Researcher: The target is a DNA ligase, or possibly one domain of it, and the binder is a nanobody.

Target sequence: MLKEYKTKRDFKKTSEPAGSSRKRSSAQPMFVVQEHHSSHLHYDVRLEIDGVLASWAVPKGPPLDPADKRLAVKTEDHPMEYGTFEGEIPKGEYGGGTVSMWDKGTYENSKLKKDGILMSMKSAVKAGHIEIIFFGKKLKGKYAFIRTAFSGEKKNWLMIKMKIT

Starting nanobody: QVQLQESGGGLVQAGGSLRLSCAASGTSSDIIDMGWYRQAPGKERELVAGILNEDSTNYADSVKGRFTISRDNAKNTVYLQMNSLKPEDTAVYYCAVRTILRGRGLTLRLYWGQGTQVTVSS

This is the structural model for those sequences.
Amino acid sequence: MLKEYKTKRDFKKTSEPAGSSRKRSSAQPMFVVQEHHSSHLHYDVRLEIDGVLASWAVPKGPPLDPADKRLAVKTEDHPMEYGTFEGEIPKGEYGGGTVSMWDKGTYENSKLKKDGILMSMKSAVKAGHIEIIFFGKKLKGKYAFIRTAFSGEKKNWLMIKMKIT
Amino acid sequence: QVQLQESGGGLVQAGGSLRLSCAASGTSSDIIDMGWYRQAPGKERELVAGILNEDSTNYADSVKGRFTISRDNAKNTVYLQMNSLKPEDTAVYYCAVRTILRGRGLTLRLYWGQGTQVTVSS
């Protein structure tokens, strides 16, 4: 679950959490959006799924207009403790720059299978099609994350705000 | 129903250039990404290039630096500029387009063109 996160980091050189905690599944899973100032500003969108933070880098930030489709690059899962991380990552380390909180809250899974039964978040990520409802201060309402068909790499997704109906 | 109209294939000598076009029509659905695949005789269909909105592109290693994908969102058209063509680029080239239809959730559909032949003579 956190193998890639740990292999990319030298915890002797960064204040990022190493990820020793486990949390039970929650009926109200958390989300966070962190603002990352490095050579280029981007946003990290993280969703609690099965005790870890599934993570996407969103260079232009989450969409607030349903017309916008924002590139979301899937990154390694992060430990739950990272959901409150703010601080500096040293220049030269993986992800060097300043991290601050942009939004946080809970979300509700709204992805249905063809038979109308709720699809688990784990299965939705694997299928490359997530639908959720955000309950944040900035992110509110229905959103979709859709993996691209033509990237050759399964890391490129789109984040889309859905219209309220 | 989305209809894809491909053009620009043909016969060209090695070192030459071709520009493929694929126009998508007949949809009220949003187009999300577009791409080009190719299939040479006796080989599997392979991704050549893909493009998202927001300047995100992807290329097969065999075509990097020689091929350029672009799109015109106003015309719902994807292009493949093919320079420095080699005999091994000979294949049927297929346009691929993925759309979303917005409702209670999103419905995803993938459409393929009929293919256009590219033949590079030595």
């Amino acid at each position: 679950m956190l193998k890639e996160y740990k292999t990319k980091r030298d915890f002797k050189k960064t204040s990022e959490p190493a990820g020793s905690s486990r949390k039970r599944s929650s009926a109200q899973p958390m989300f966070v959006v962190q603002e990352h100032h490095s050579s280029h500003l981007h946003y990290d969108v993280r969703l609690e799924i099965d005790g870890v933070l599934a993570s996407w880098a969103v260079p232009k930030g989450p969409p607030l207009d349903p017309a916008d489709k924002r590139l979301a690059v899937k990154t390694e899962d992060h430990p739950m403790e990272y959901g409150t991380f703010e601080g500096e990552i040293p220049k030269g380390e993986y992800g060097g720059g300043t991290v601050s909180m942009w939004d946080k809250g809970t979300y509700e899974n709204s992805k249905l299978k063809k038979d109308g039964i709720l699809m688990s978040m784990k299965s939705a990520v694997k299928a490359g099609h997530i639908e959720i409802i955000f309950f944040g201060k900035k992110l509110k309402g229905k959103y979709a994350f859709i993996r691209t068909a033509f990237s050759g790499e399964k890391k490129n997704w789109l984040m889309i705000k859905m219209k309220i109906t | 129903q989305v209809q894809l109209q491909e053009s620009g294939g043909g016969l060209v000598q090695a070192g030459g250039s071709l520009r493929l076009s694929c126009a998508a029509s007949g949809t009220s659905s949003d187009i999300i990404d577009m791409g080009w695949y190719r299939q040479a005789p006796g080989k599997e269909r392979e991704l050549v290039a893909g493009i998202l909105n927001e300047d995100s592109t992807n290329y097969a290693d065999s075509v990097k630096g020689r091929f350029t994908i672009s799109r015109d969102n106003a015309k719902n058209t994807v292009y493949l500029q093919m320079n420095s063509l080699k005999p091994e680029d000979t294949a049927v080239y297929y346009c691929a387009v993925r759309t979303i239809l917005r409702g209670r959730g999103l419905t995803l559909r993938l459409y393929w063109g009929q293919g256009t032949q590219v033949t590079v003579s030595s």

Where is the site?

Modeller: It spans strands carrying the target's I146 and L158, and loops carrying its K69, F150 and M162. Numbering runs sequentially along each chain, not by an antibody scheme. All structures and binding effects here are computed, not measured.

Researcher: How does the nanobody fare with M34->V and G35->M in CDR1, plus A96->L and L108->Y in CDR3?

Modeller: This mutant is predicted to be severely damaging. Originally, M34 and G35 graze the target's F150, A96 rests against it, and L108 meets target I146. Larger side chains may crowd F150, but the mutant cannot be placed reliably and no swap can be singled out.

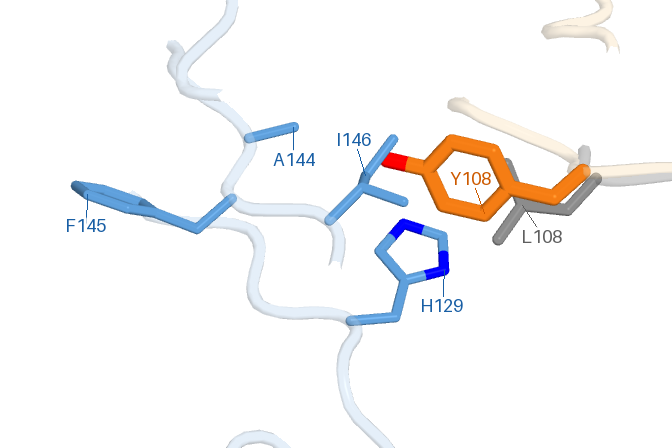
L108->Y overlaid on the earlier pose near target H129 and I146, with the old side chain gray, the new one orange and target residues blue. Dashes in these pictures mark polar contacts in a single prediction; the discussion ignores those that don't recur across predictions.

Researcher: What about L52->Q in CDR2, with I100->L, G105->R and L110->F in CDR3?

Modeller: That mutant is less likely to bind, by the model. Q52 keeps leucine's contacts with target T148 and L158 and adds a hydrogen bond to T148. However, position 100 shifts from target K69 to I146, and the binder's I32 and R102 lose target L158 and P66, respectively. The rearrangement may outweigh the new bond.

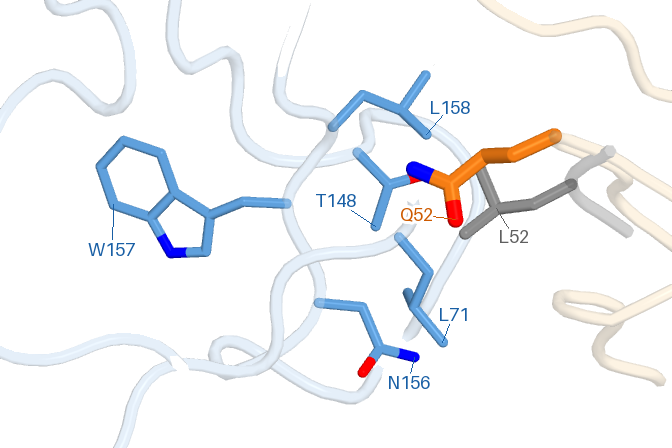
L52->Q beside target T148, N156 and L158.

Researcher: And R102->T alone, in CDR3?

Modeller: The prediction is heavy damage. Arginine hydrogen-bonds to the backbone of target P66 and K161, despite lying near the similarly charged K69. Threonine may be too short to reach that backbone, though there is no dependable pose to confirm it.

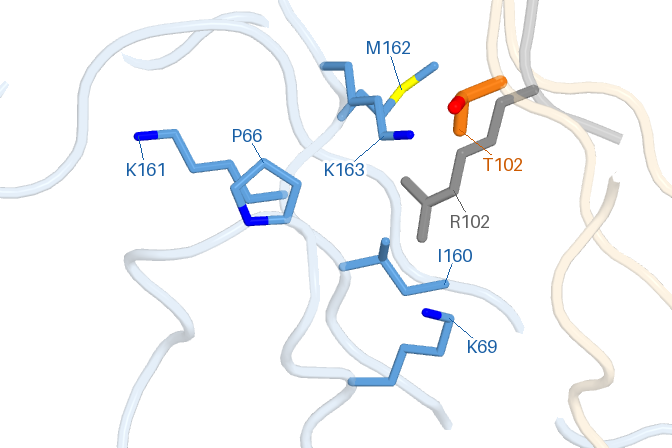
R102->T near target P66, K69 and K161.

Researcher: What does L52->T do in CDR2?

Modeller: It is predicted to be tolerated, without gain, so the starting design remains the current lead. The smaller threonine keeps target T148 but loses L158. New contacts from the binder's N53 and E54 to target K69 may compensate.

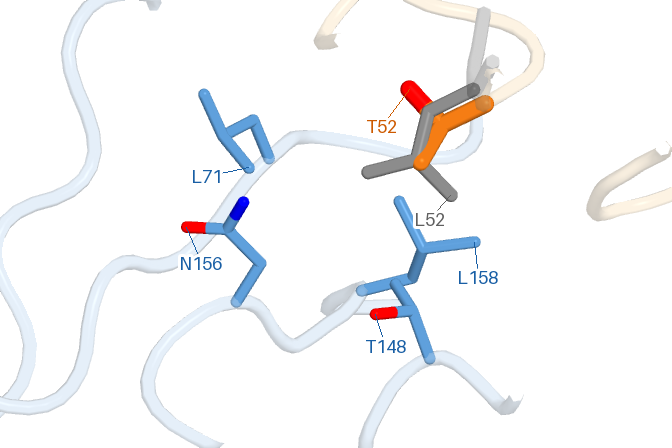
L52->T with target T148 and L158.

Researcher: How about G50->D and N58->T in CDR2, with R98->E and L108->E in CDR3?

Modeller: Binding becomes far less likely, by the model, and no reliable pose emerges. In the current lead, G50 skims target F150, N58 and R98 hydrogen-bond to the target's backbone, and L108 touches its I146. Burying acidic groups against these largely nonpolar surfaces is a plausible cost.

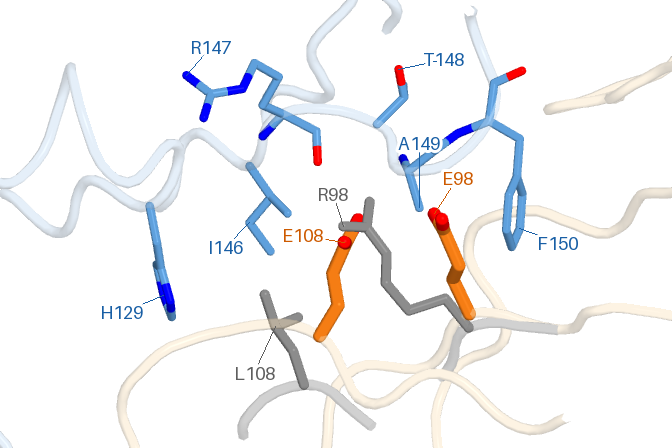
R98->E and L108->E overlaid on the earlier pose near target I146, R147 and F150.

Researcher: What happens with N53->V in CDR2?

Modeller: This swap is predicted to be advantageous and enters the current lead. Asparagine has no lasting target contact, while valine brushes target L158, perhaps suiting that nonpolar neighbour. The binder's D33 gains a hydrogen bond to target T148, and R102 loses its bond to target K161, so any benefit may be partly indirect.

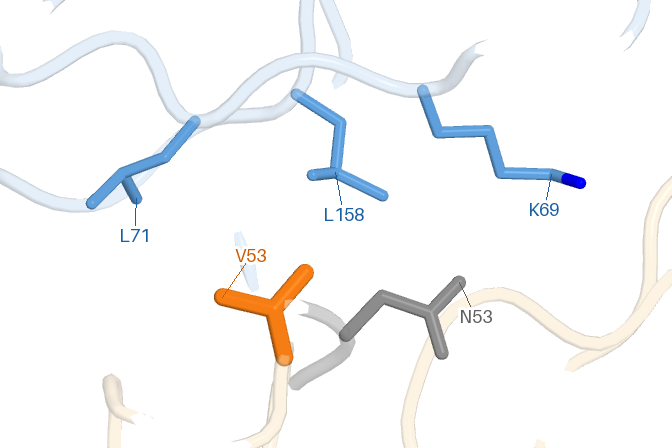
N53->V near target K69, L71 and L158.

Researcher: And R102->Q in CDR3?

Modeller: The mutant is more likely to bind, by the model, and becomes the current lead, with V53 retained. Arginine's positive charge near target K69 disappears, and glutamine lies against target M162 and K163, hydrogen-bonding to the latter's backbone. Since threonine also removes the charge, glutamine's reach and amide probably matter.

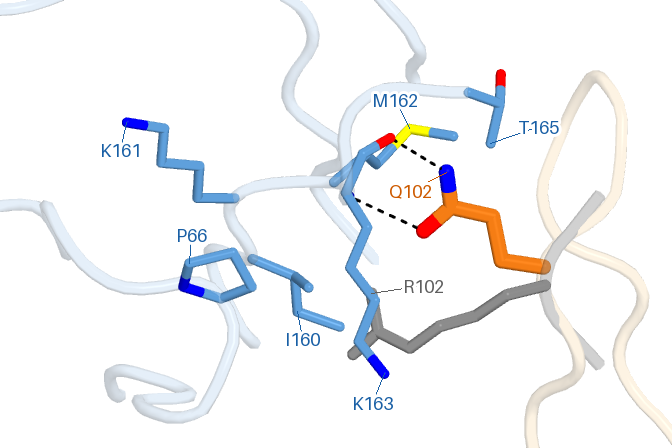
R102->Q beside target M162 and K163.

Researcher: What of L108->P, also in CDR3?

Modeller: It is predicted to be damaging. Leucine touches target H129 and I146, whereas proline reaches only H129. The binder's I32 gains target I146 but leaves K69, and Q102 leaves target M162, suggesting that the effect spreads beyond the swap.

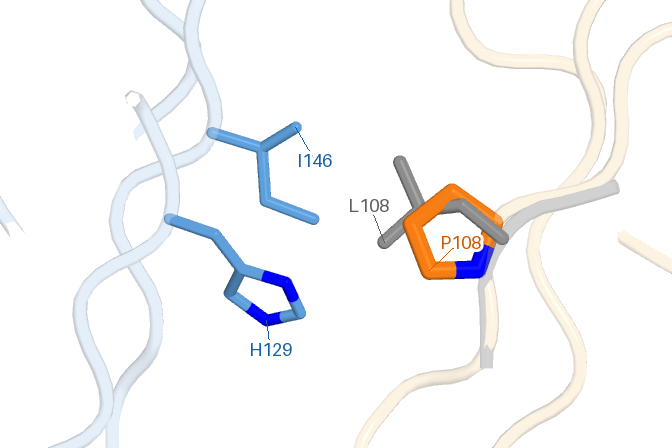
L108->P with target H129 and I146.

Researcher: Suppose E54->R and S56->R in CDR2 accompany R98->G and Q102->E in CDR3.

Modeller: By the model, binding is then less likely. E102 keeps glutamine's contacts and position 56 still meets target L71. But G98 gives up arginine's hold on target R147, A149 and F150, while R54 trades a backbone hydrogen bond at target L71 for a place near the positive K60. Either could contribute.

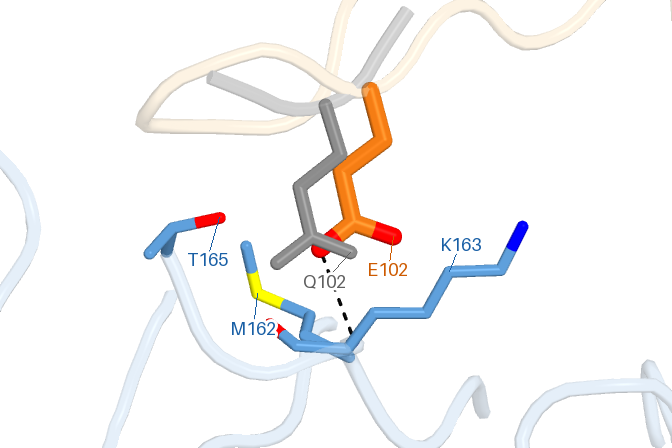
Q102->E near target M162, K163 and T165.

Researcher: How does E54->Q fare in CDR2?

Modeller: Predicted binding is essentially unchanged, and the swap is not kept. Glutamate's hydrogen bond to the backbone of target L71 goes, and glutamine finds no stable partner, so that bond appears dispensable.

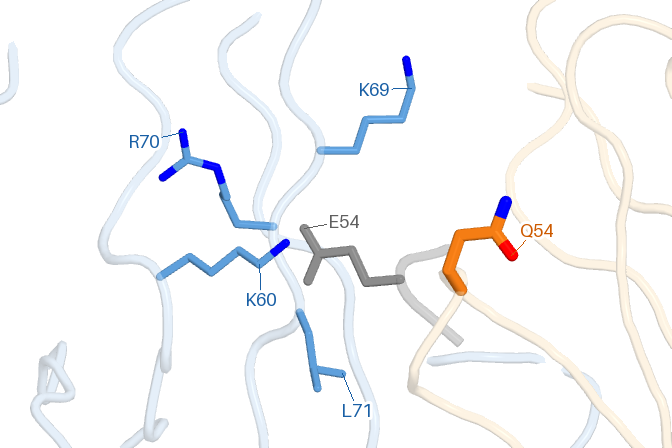
E54->Q near target K60, K69 and L71.

Researcher: And S56->Q in the same loop?

Modeller: It is tolerated in the prediction, leaving the current lead as it is. Serine and glutamine both rest against target L71, and an added contact from the binder's V53 to that leucine brings no evident benefit.

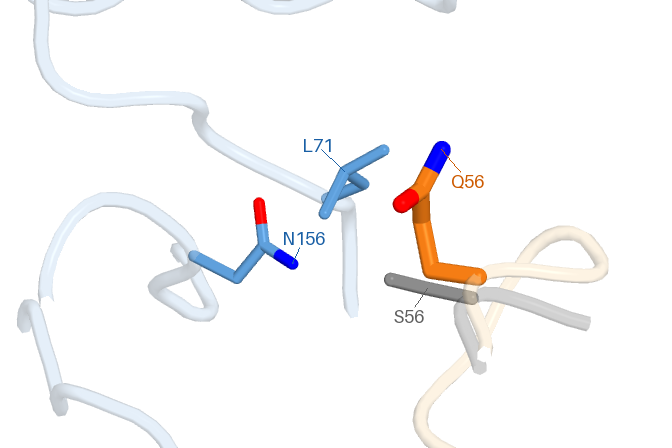
S56->Q beside target L71 and N156.

Researcher: What about D30->W in CDR1, with R98->Y, G105->S and L106->Q in CDR3?

Modeller: Together they are predicted to be damaging. W30 spreads over target P66, A67, K69 and I160 but forfeits aspartate's salt bridge to K69. Y98 loses the hydrogen bond to target R147, and Q106 loses both the bond to target E131 and contact with A144. Extra aromatic surface seemingly cannot repay those losses.

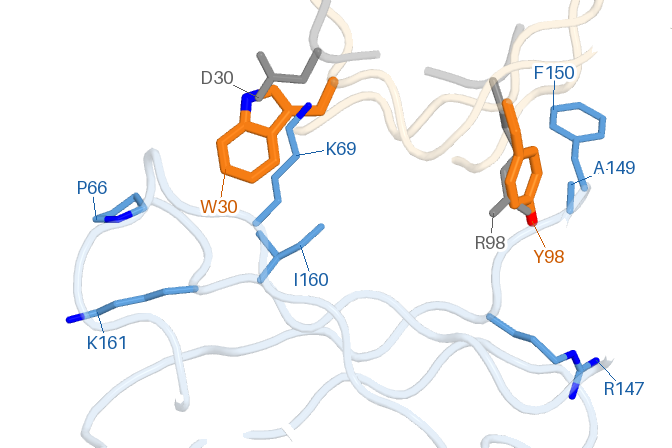
R98->Y and D30->W with target K69, R147 and F150.

Researcher: Next, I32->W and M34->V in CDR1, with G50->M and E54->T in CDR2?

Modeller: This mutant is much less likely to bind, by the model. Position 32 leaves target K69 for I146 and T148, and M50 presses against target A149 and F150, where glycine only skims F150. The binder's D33 loses its hydrogen bonds to target T148 and A149, so the added bulk may disturb the fit around that loop.

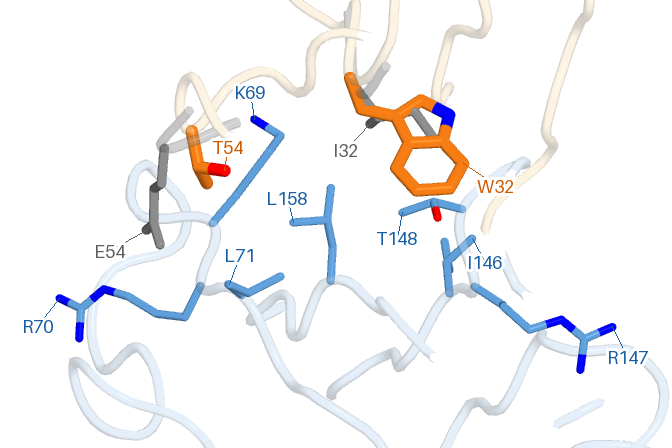
I32->W and E54->T near target K69, L71, I146 and L158.

Researcher: What does L106->P do in CDR3?

Modeller: Severe damage is predicted. Leucine touches target A144 and M162, and its backbone hydrogen-bonds to target E131. Proline extends the nonpolar contact but loses that bond, probably because it has no backbone NH. The binder's D33 also loses its hydrogen bonds.

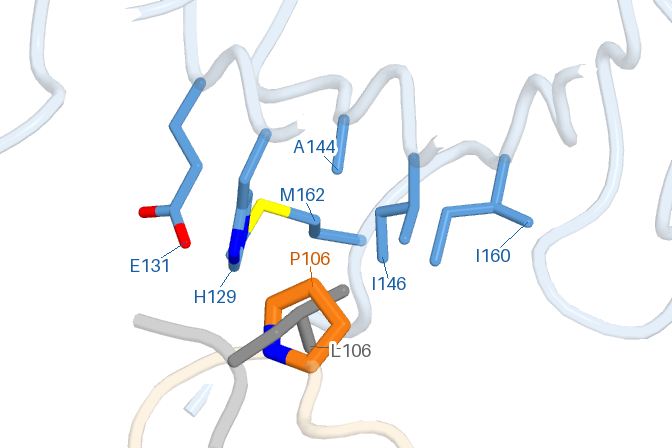
L106->P among target E131, A144 and M162.

Researcher: And D33->A in CDR1, with R98->Q, L101->R and L108->P in CDR3?

Modeller: The combination is predicted to be advantageous, and all four swaps join the current lead. A33 still touches target F150 but lacks aspartate's hydrogen bonds to T148 and A149. Q98 now bonds to the backbone of target A149, where arginine used R147. R101 has no persistent contact, and P108 again gives up target I146, which the binder's L106 now reaches. A neutral pair at 33 and 98 may be easier to bury, but no swap earns the credit alone.

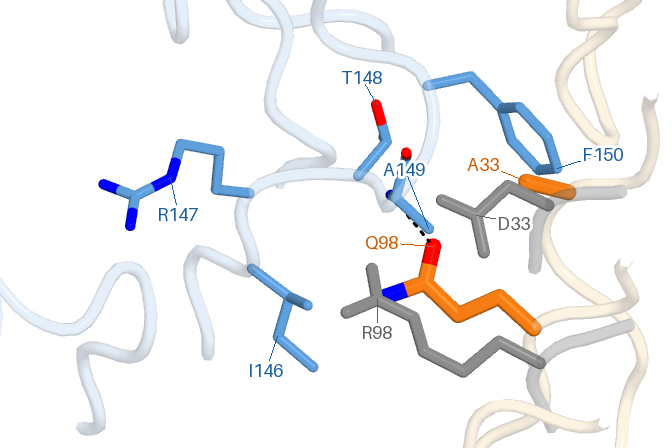
R98->Q and D33->A beside target T148, A149 and F150.

Researcher: How about S56->L in CDR2?

Modeller: It makes binding less likely, by the model. Leucine settles against target L71, which serine now only grazes, but the binder's I32 loses target K69 and L52 loses target L158. The local gain may come at the expense of the neighbouring fit.

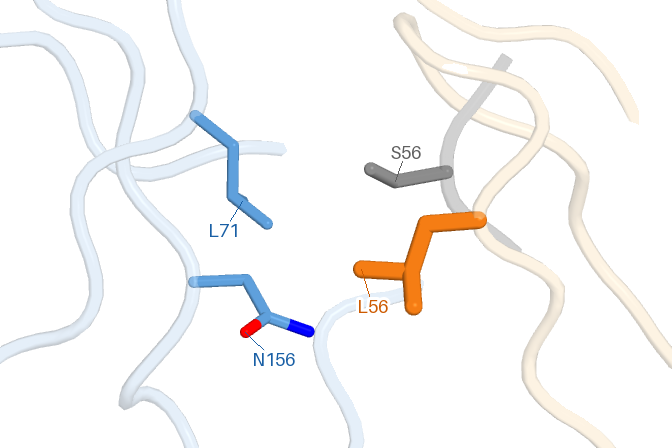
S56->L with target L71 and N156.

Researcher: And M34->A in CDR1?

Modeller: That swap is predicted to be damaging. Both side chains make only glancing contact with target F150, so direct contacts do not explain it. The binder's I32 and L52 again lose target K69 and L158, hinting that methionine supports the loops from within.

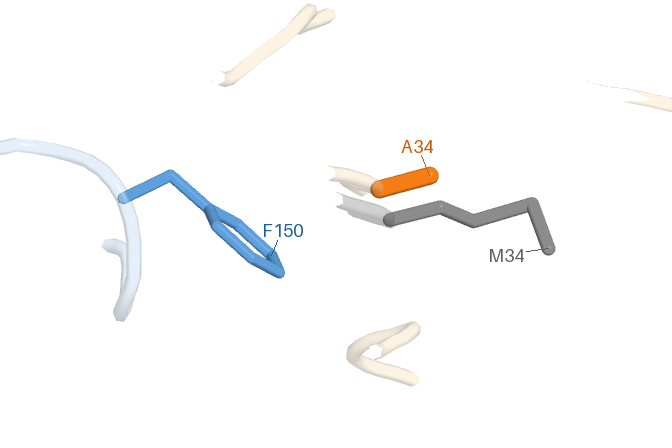
M34->A near target F150.

Researcher: Which design comes out best overall?

Modeller: The one carrying D33->A, N53->V, R98->Q, L101->R, R102->Q and L108->P. By the model, it is far more likely to bind than the start, and its interface is predicted with confidence.

Final nanobody: QVQLQESGGGLVQAGGSLRLSCAASGTSSDIIAMGWYRQAPGKERELVAGILVEDSTNYADSVKGRFTISRDNAKNTVYLQMNSLKPEDTAVYYCAVQTIRQGRGLTPRLYWGQGTQVTVSS

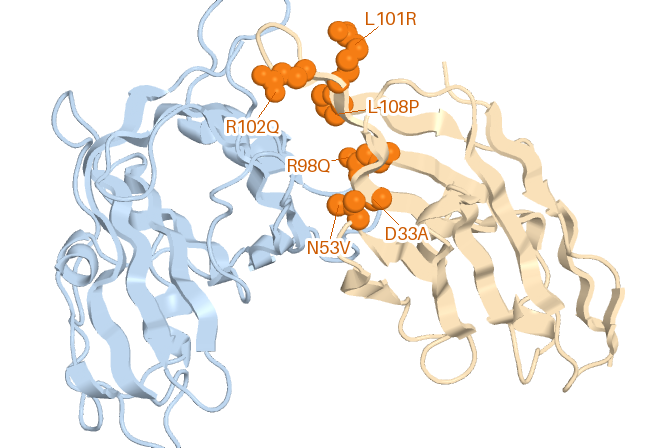
The whole final complex, with the target pale blue, the binder pale orange and side chains that differ from the start as orange spheres.

Researcher: So what does this target want from a binder?

Modeller: The predictions favor a nonpolar cradle for target F150, built from the binder's A33 and A96 and framework residues Y37 and L47. They also favor aliphatic cover for the strands: binder I32 and L52 over target L158, and binder L106 over target A144, I146 and I160, with its backbone free to bond to E131.

Around these sit polar anchors. Binder D30 pairs with target K69, while the amides of binder N58, Q98 and Q102 reach the target's backbone at F150, A149 and K163. Valine is favored over asparagine at binder position 53, and positions 54 and 56 tolerate glutamine.

On the binder, the predictions argue against proline at 106, threonine at 102, leucine at 56 and alanine at 34. Proline at 108 is disfavored alone and succeeds only in company. Added bulk or acidic groups around target F150 also look best avoided, although that evidence comes only from combined swaps.